Biochemist: Which surface of the target does this nanobody cover? The target is a shikimate dehydrogenase substrate binding N-terminal domain-containing protein from the Terrabacteria group.

Target sequence: MTSSVFLLGDPVSRSLSPAMQNAAFAALGIDCRYVLREVDRAGLAGAMAELRADERILGANVTIPHKESVIAFLDDVDPQAARIGAVNTISRQGARLKGWNTDVG

Starting nanobody: EVQLVESGGGLVQPGGSLRLSCTASGMIRSIDLMGWYRQAPGNQRELAATINRNGKIIYADSVKGRFTISRDKNTVYLQMNSLKPEDTAVYYCHLIFYLDEYSGRNYWGQGTQVTVSS

Backbone model:
Amino acid sequence: MTSSVFLLGDPVSRSLSPAMQNAAFAALGIDCRYVLREVDRAGLAGAMAELRADERILGANVTIPHKESVIAFLDDVDPQAARIGAVNTISRQGARLKGWNTDVG
Amino acid sequence: EVQLVESGGGLVQPGGSLRLSCTASGMIRSIDLMGWYRQAPGNQRELAATINRNGKIIYADSVKGRFTISRDKNTVYLQMNSLKPEDTAVYYCHLIFYLDEYSGRNYWGQGTQVTVSS
């Protein structure tokens, strides 16, 4: 069963992150796919519901325009990300989702 | 270019049923998320139901037990039973699908009107 990690944003189709992340997974023998999820603001609720419901989705990176609005969908937010008011990284912790901001750390 | 074709809306009495369908066509490698949103006049578009590639299904609380989402390849269906006036809305098909191995992009249908008149 292949796990996945999303990059959530709009637009994200020109991102080079999948090439690098998937090459790293393959080199390390990790059965995981880094995939782009280009969703608009109206579609964010469905994408976050999917992330919460499907344990095979390990987490996500978040970019424009969702870094701020995604916070409402999380169970926990790292204090630094809360001070910034923006999340760029989401990890699954069992049934809970926690947000982080790695841009300033 | 990807095209979405929605059908199945209409006027129905309370307690009635409708079945919506939405078919994606074009150069599609795979479909990761399929779903239905709805928008009543004066309201924001809200999620009704989704199903992903792994078969995980989510329903809004307001439709649980009455609506059933299903898929067959590039087509998503919404069976709507026990319809109420509160279900009156424009229903939008929402798909996230891949044109290549790693890039999923979202697309919206044009919307189909569902009216439940008391």
């Amino acid at each position: 069963m292949t796990s996945s990690v999303f990059l959530l944003g709009d637009p994200v189709s020109r991102s080079l992150s999948p090439a690098m992340q998937n090459a790293a997974f393959a080199a390390l023998g990790i059965d995981c796919r880094y995939v782009l999820r280009e969703v608009d603001r109206a579609g964010l609720a469905g994408a976050m519901a999917e992330l919460r419901a499907d344990e095979r989705i390990l987490g996500a990176n978040v970019t424009i325009p969702h870094k701020e609005s995604v916070i409402a969908f999380l169970d926990d937010v790292d204090p630094q990300a809360a001070r910034i008011g923006a999340v760029n990284t989401i990890s699954r912790q069992g049934a809970r989702l926690k947000g982080w901001n790695t841009d300033v750390g | 270019e990807v095209q979405l074709v929605e059908s199945g809306g209409g006027l129905v009495q309370p307690g009635g049923s409708l079945r919506l369908s939405c078919t994606a066509s074009g150069m599609i490698r795979s479909i990761d998320l399929m779903g239905w949103y709805r928008q009543a006049p004066g309201n924001q578009r809200e999620l009704a139901a989704t199903i992903n590639r792994n078969g995980k299904i989510i329903y809004a609380d307001s439709v649980k037990g009455r609506f059933t989402i299903s898929r067959d390849k590039n087509t998503v269906y919404l069976q709507m039973n026990s319809l109420k006036p509160e279900d009156t809305a424009v229903y939008y098909c929402h798909l996230i699908f891949y044109l290549d191995e790693y890039s999923g992009r979202n697309y919206w249908g044009q919307g189909t009107q569902v009216t439940v008149s008391s």

Structural biologist: It covers the target's strand from Arg33 to Glu38, the following loop and the helix bearing Glu50. All structures and binding effects here are predictions from computer-built interfaces, not measurements. Numbering is sequential along each chain, without an antibody scheme.

Biochemist: Each mutant is compared with the best design so far, the reference, and every swap is in the nanobody. What does asparagine 54 to histidine do in CDR2?

Structural biologist: Predicted binding is improved. Asparagine hydrogen-bonds to the target's Asp54 and Arg56, while histidine only rests against Arg56. The nanobody's Asn106 also loses a backbone bond to target Glu38, so the contacts don't explain the gain. This mutant becomes the reference.

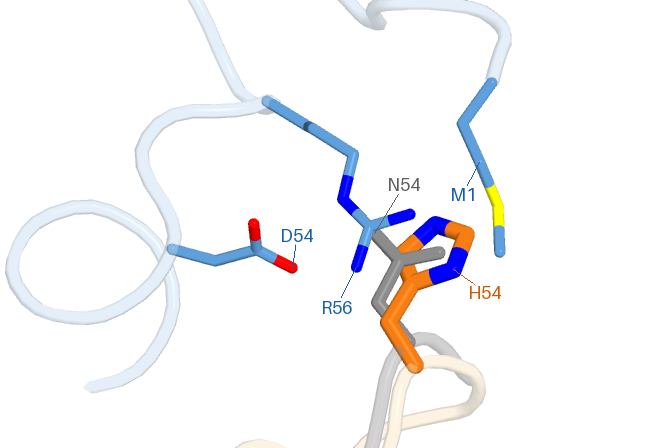
Asparagine 54 to histidine near target Asp54 and Arg56, with the old side chain gray, the new one orange and target residues blue. Here and below, any dashes link polar atoms that lie close in one sampled model; the discussion ignores those that don't recur across predictions.

Biochemist: And asparagine 106 to glutamate, in CDR3?

Structural biologist: Predicted binding is greatly reduced. Asparagine lies against the target's Glu38 and Val39, but the mutant has no reliable placement. Added negative charge may be awkward in this acidic area, at least in this reference.

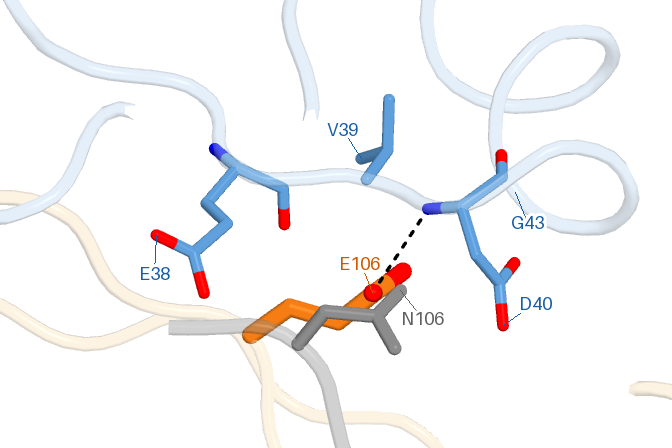
Asparagine 106 to glutamate near target Glu38, Val39 and Asp40.

Biochemist: What about isoleucine 96 to phenylalanine, also in CDR3?

Structural biologist: That sharply reduces predicted binding. Isoleucine fits against the target's Arg37 and Val39. The ring may be hard to accommodate in these surroundings, though no trustworthy pose emerges to show it.

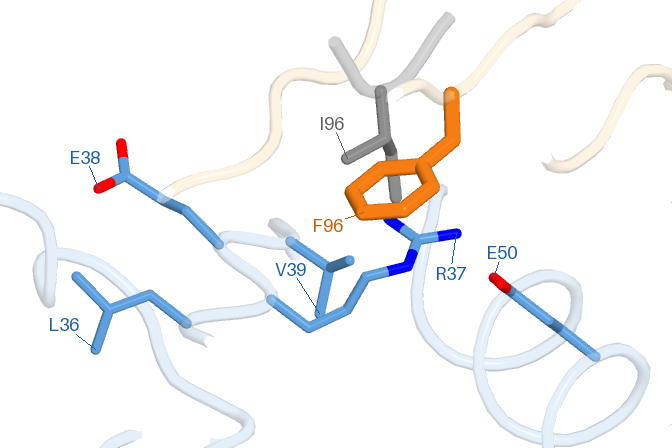
Isoleucine 96 to phenylalanine near target Arg37 and Val39.

Biochemist: Suppose we pair tyrosine 98 to histidine with tyrosine 102 to tryptophan.

Structural biologist: Predicted binding is much reduced, and the pose becomes uncertain. In the reference's CDR3, Tyr98 covers target Val35, while Tyr102 meets target Pro18 and pairs its backbone with Leu36. Either replacement could disturb that packing.

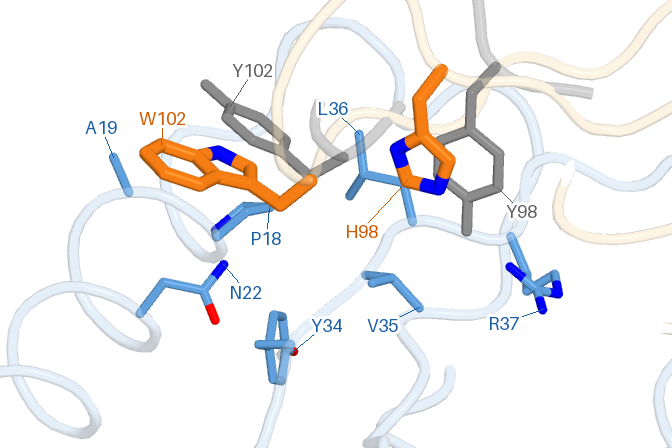
Tyrosine 98 to histidine and tyrosine 102 to tryptophan near target Pro18, Val35 and Leu36.

Biochemist: How about aspartate 32 to histidine in CDR1, with serine 103 to tyrosine in CDR3?

Structural biologist: The pair leaves predicted binding greatly reduced, with no dependable pose. The nanobody's Asp32 forms a salt bridge with target Arg37, whereas its Ser103 only grazes target Leu36. Losing the bridge is a plausible cause, but this mutant cannot separate the swaps.

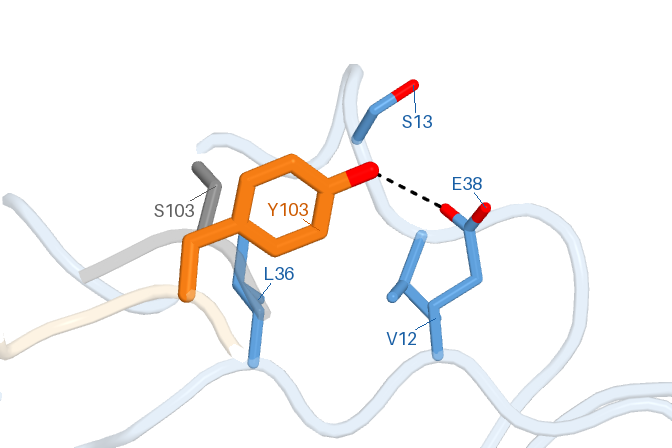
Serine 103 to tyrosine near target Ser13, Leu36 and Glu38.

Biochemist: And serine 103 to tyrosine with asparagine 106 to glutamate?

Structural biologist: Together they improve predicted binding. Tyrosine reaches much further than serine, lying against the target's Ser13, Leu36 and Glu38 and hydrogen-bonding to Glu38. Glutamate keeps the contact with target Val39 and bonds to the backbone of Glu38 and Asp40, despite Asp40's like charge. Since glutamate alone fared poorly, tyrosine seems to make it acceptable. Both swaps enter the reference.

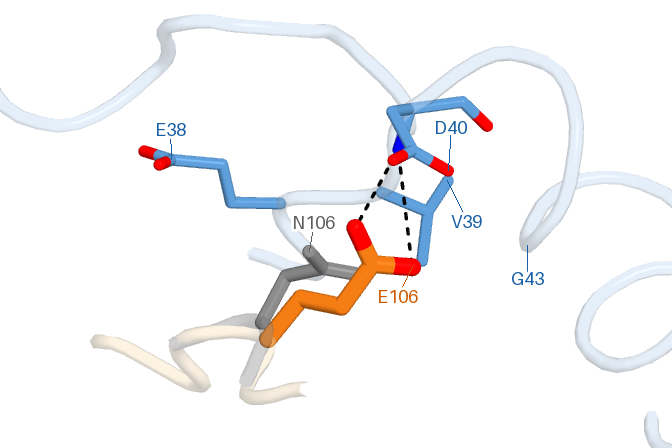
Asparagine 106 to glutamate, in the double mutant, near target Glu38, Val39 and Asp40.

Biochemist: What does isoleucine 96 to phenylalanine do in this reference?

Structural biologist: Predicted binding is again greatly reduced. The ring keeps isoleucine's contact with target Arg37 and adds Val39, but the nanobody's Asn52 loses its hydrogen bonds to target Glu50 and Asp54. The bulk may shift CDR2 away from them.

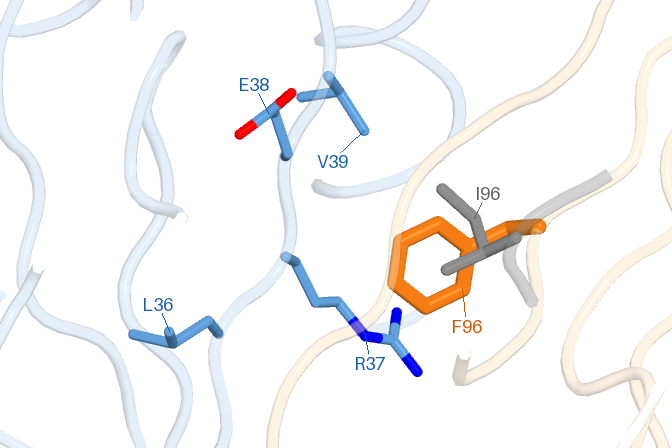
Isoleucine 96 to phenylalanine beside target Arg37 and Val39.

Biochemist: And glycine 104 to arginine, in CDR3?

Structural biologist: There is a large reduction in predicted binding, and no credible pose. Glycine's backbone hydrogen-bonds to that of target Leu36 and Glu38. Such close pairing probably leaves little room for a side chain.

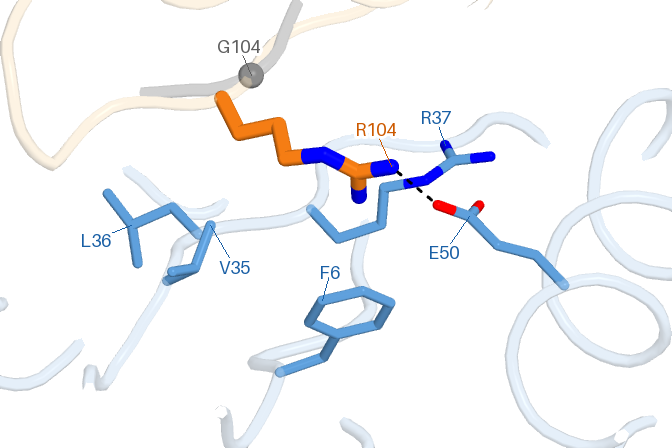
Glycine 104 to arginine near target Val35, Leu36 and Arg37.

Biochemist: What happens with isoleucine 58 to valine, in CDR2?

Structural biologist: Predicted binding is improved, making this the new reference. Isoleucine touches the target's Ala49, Glu50 and Ala53, and valine just Ala49. Elsewhere, nanobody Leu47 gains contact with target Ala45, nanobody Tyr98 hydrogen-bonds to target Arg37, and nanobody Glu106 settles against target Asp40. The benefit may come from a subtle reseating.

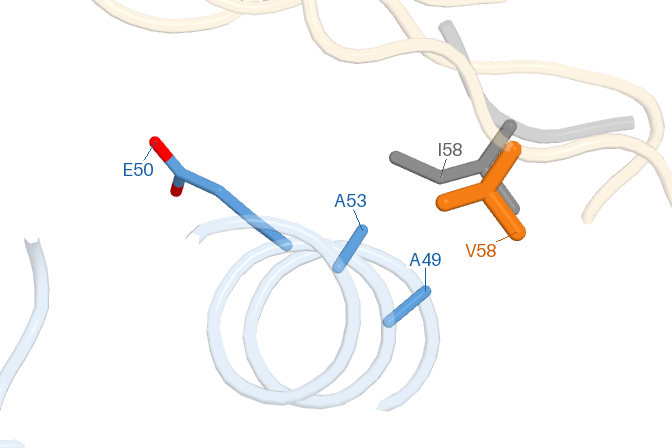
Isoleucine 58 to valine near target Ala49, Glu50 and Ala53.

Biochemist: How does glycine 104 to aspartate fare?

Structural biologist: Predicted binding is severely reduced, with no convincing placement. Opposite charges have now both fared poorly here, suggesting that the backbone pairing with target Leu36 and Glu38 depends on glycine's small size or flexibility.

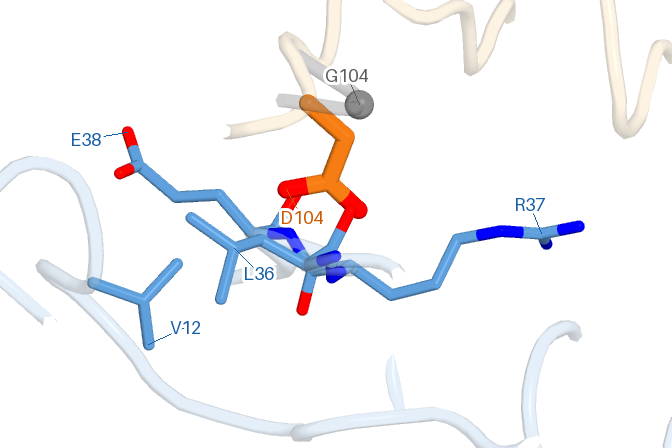
Glycine 104 to aspartate, overlaid on the reference pose near target Leu36 and Glu38.

Biochemist: And valine 58 to alanine?

Structural biologist: It greatly reduces predicted binding. Valine sits on target Ala49, but alanine ends up brushing target Ala27, implying a different pose. A lone methyl may give too little support in this reference.

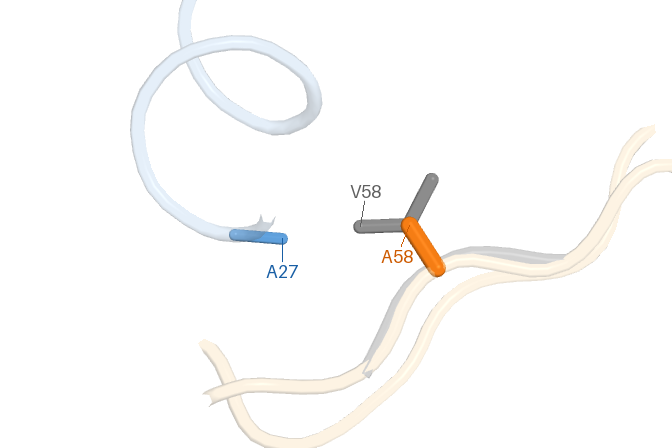
Valine 58 to alanine near target Ala27, with the reference overlaid on the mutant's pose.

Biochemist: What about glutamate 106 to serine?

Structural biologist: Predicted binding is essentially unchanged, so the reference stays. Serine gives up the contacts with target Val39 and Asp40, along with the charge repulsion, and bonds to the backbone of Glu38. Nanobody Ile96 picks up Val39, so losses and gains may balance.

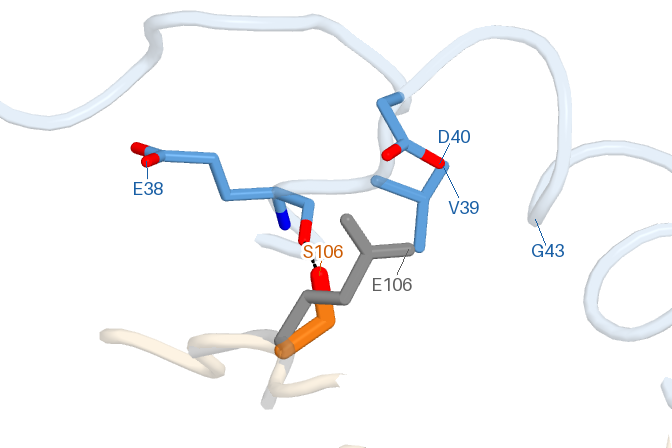
Glutamate 106 to serine near target Glu38, Val39 and Asp40.

Biochemist: And aspartate 32 to leucine?

Structural biologist: Predicted binding is strongly reduced. Leucine touches target Arg37 but cannot form the salt bridge. Nanobody Tyr98 also loses its bond to Arg37, and nanobody Trp108 its packing against target Asp40. The charge pair probably helps hold the wider interface in place.

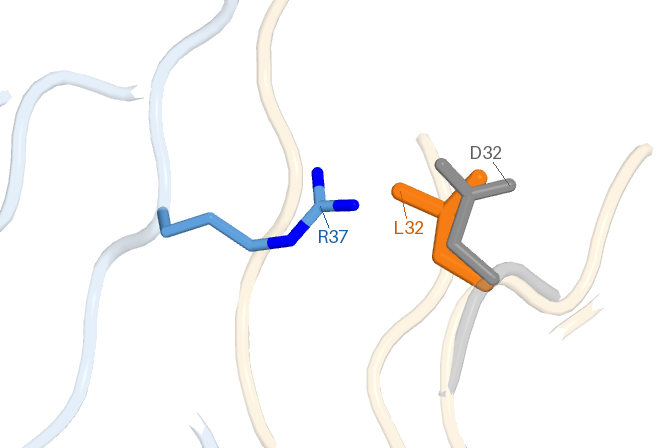
Aspartate 32 to leucine beside target Arg37.

Biochemist: What if we take glutamate 106 to asparagine, the starting residue?

Structural biologist: Predicted binding is reduced, so glutamate contributes in this setting. Asparagine still meets target Val39 and the Asp40 backbone, and trades packing on Asp40 for contacts with Glu38. Nanobody Arg105 gains a salt bridge to target Glu38, while nanobody Arg45 leaves target Ala42. These exchanges don't clearly explain the loss.

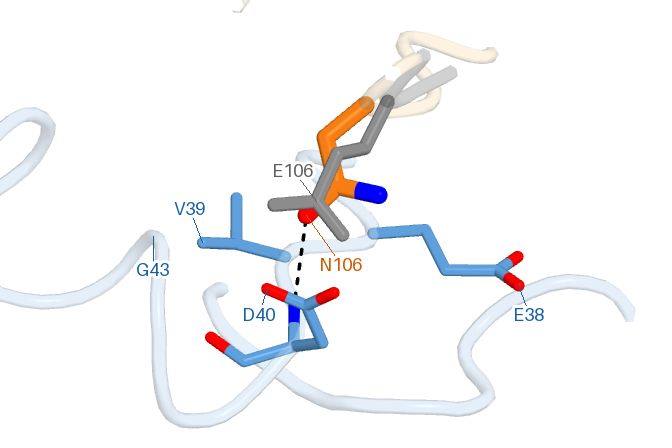
Glutamate 106 to asparagine near target Glu38, Val39 and Asp40.

Biochemist: How about valine 58 to tyrosine?

Structural biologist: Predicted binding stays about the same. Both residues rest on target Ala49, suggesting room for bulk but no reward for it. Nanobody Glu106 also comes near the like-charged target Asp10. We keep valine.

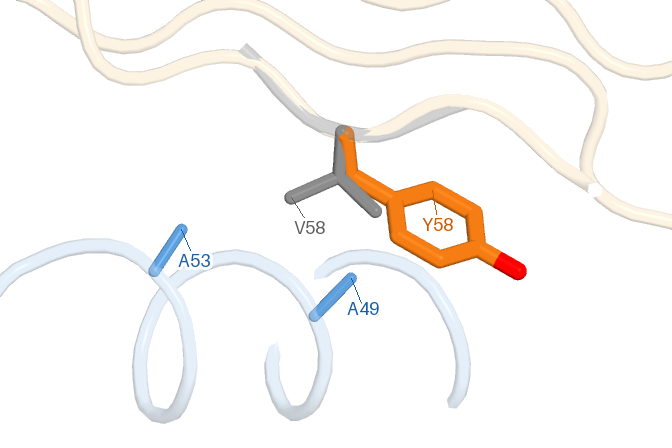
Valine 58 to tyrosine near target Ala49 and Ala53.

Biochemist: And asparagine 52 to tyrosine with tyrosine 102 to asparagine?

Structural biologist: Predicted binding is heavily reduced, and the pose is unresolved. One swap replaces the amide bonded to target Glu50 and Asp54, and the other removes the ring on target Pro18. Either or both could be responsible.

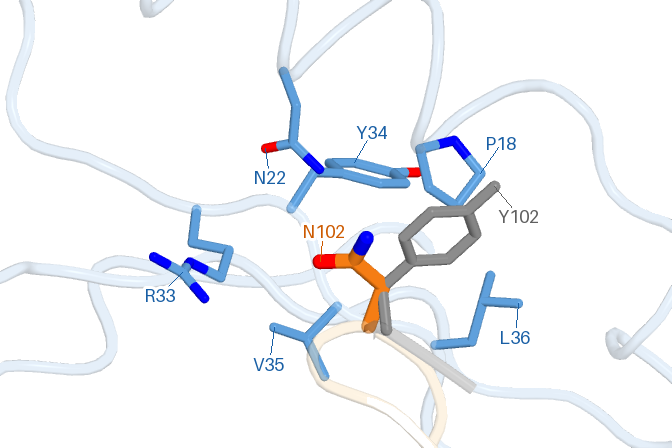
Tyrosine 102 to asparagine near target Pro18, Asn22 and Leu36.

Biochemist: What does glutamate 106 to arginine do?

Structural biologist: It reduces predicted binding drastically, leaving no reliable pose. A positive charge might seem suited to target Asp40, but arginine may be too long to keep glutamate's fit against Val39 and the Asp40 backbone.

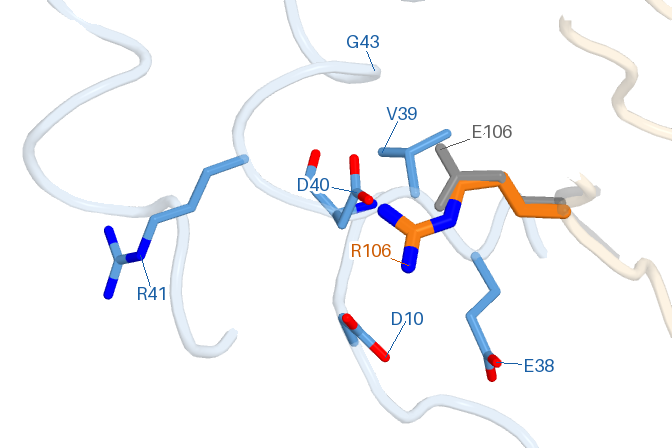
Glutamate 106 to arginine, overlaid on the reference pose near target Glu38, Val39 and Asp40.

Biochemist: Suppose we combine valine 58 to alanine with isoleucine 96 to phenylalanine.

Structural biologist: Predicted binding is roughly unchanged, although each swap was very costly alone. Alanine stays on target Ala49, and phenylalanine spans target Arg37 and Val39. Nanobody Tyr37 loses its bond to target Gly43, and nanobody Glu106 and Trp108 loosen around target Asp40. Shrinking one side chain may let the nanobody shift to accommodate the other. The reference stands.

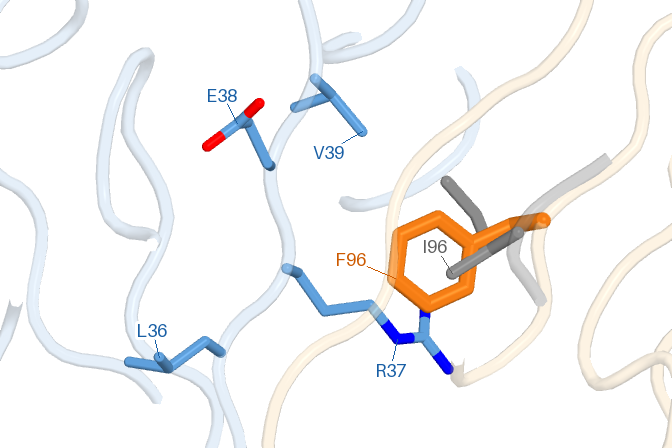
Isoleucine 96 to phenylalanine, in the double mutant, near target Arg37 and Val39.

Biochemist: And isoleucine 96 to valine?

Structural biologist: Predicted binding is reduced. Valine still touches target Arg37, but nanobody Tyr98 loses its hydrogen bond to that residue. Isoleucine's extra carbon may help position the arginine.

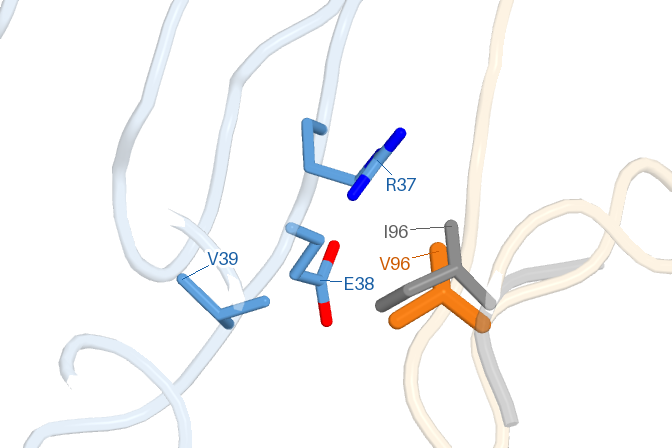
Isoleucine 96 to valine near target Arg37 and Val39.

Biochemist: Which design comes out best overall?

Structural biologist: The one combining asparagine 54 to histidine, isoleucine 58 to valine, serine 103 to tyrosine and asparagine 106 to glutamate. Its predicted binding is greatly improved over the start, with a confidently modelled interface in which nanobody His54 now hydrogen-bonds to target Asp54.

Its sequence is: EVQLVESGGGLVQPGGSLRLSCTASGMIRSIDLMGWYRQAPGNQRELAATINRHGKIVYADSVKGRFTISRDKNTVYLQMNSLKPEDTAVYYCHLIFYLDEYYGREYWGQGTQVTVSS

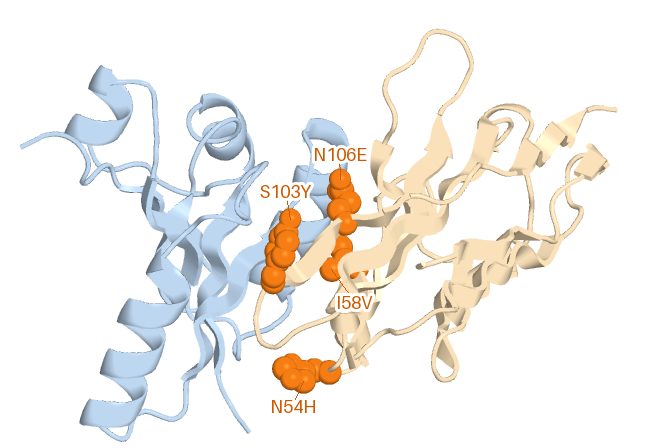
The whole final complex, with the target pale blue, the nanobody pale orange and the changed side chains as orange spheres.

Biochemist: So what does this target want from a binder?

Structural biologist: The predictions favor close backbone pairing with the target's Leu36 and Glu38, through glycine at nanobody position 104. Target Arg37 is best served by an acidic partner at 32 and isoleucine at 96. Tyrosine at 103 covers the target's Ser13, Leu36 and Glu38, and alongside it glutamate or serine suits 106. Facing the helix and the loop beyond, valine or tyrosine suits 58, and histidine suits 54. The nanobody's Asn52, Tyr98 and Tyr102 seem worth keeping, though they were changed only in paired swaps.

The predictions argue against charged side chains at 104, losing the charge at 32, arginine at 106, and either alanine at 58 or phenylalanine at 96 without the other.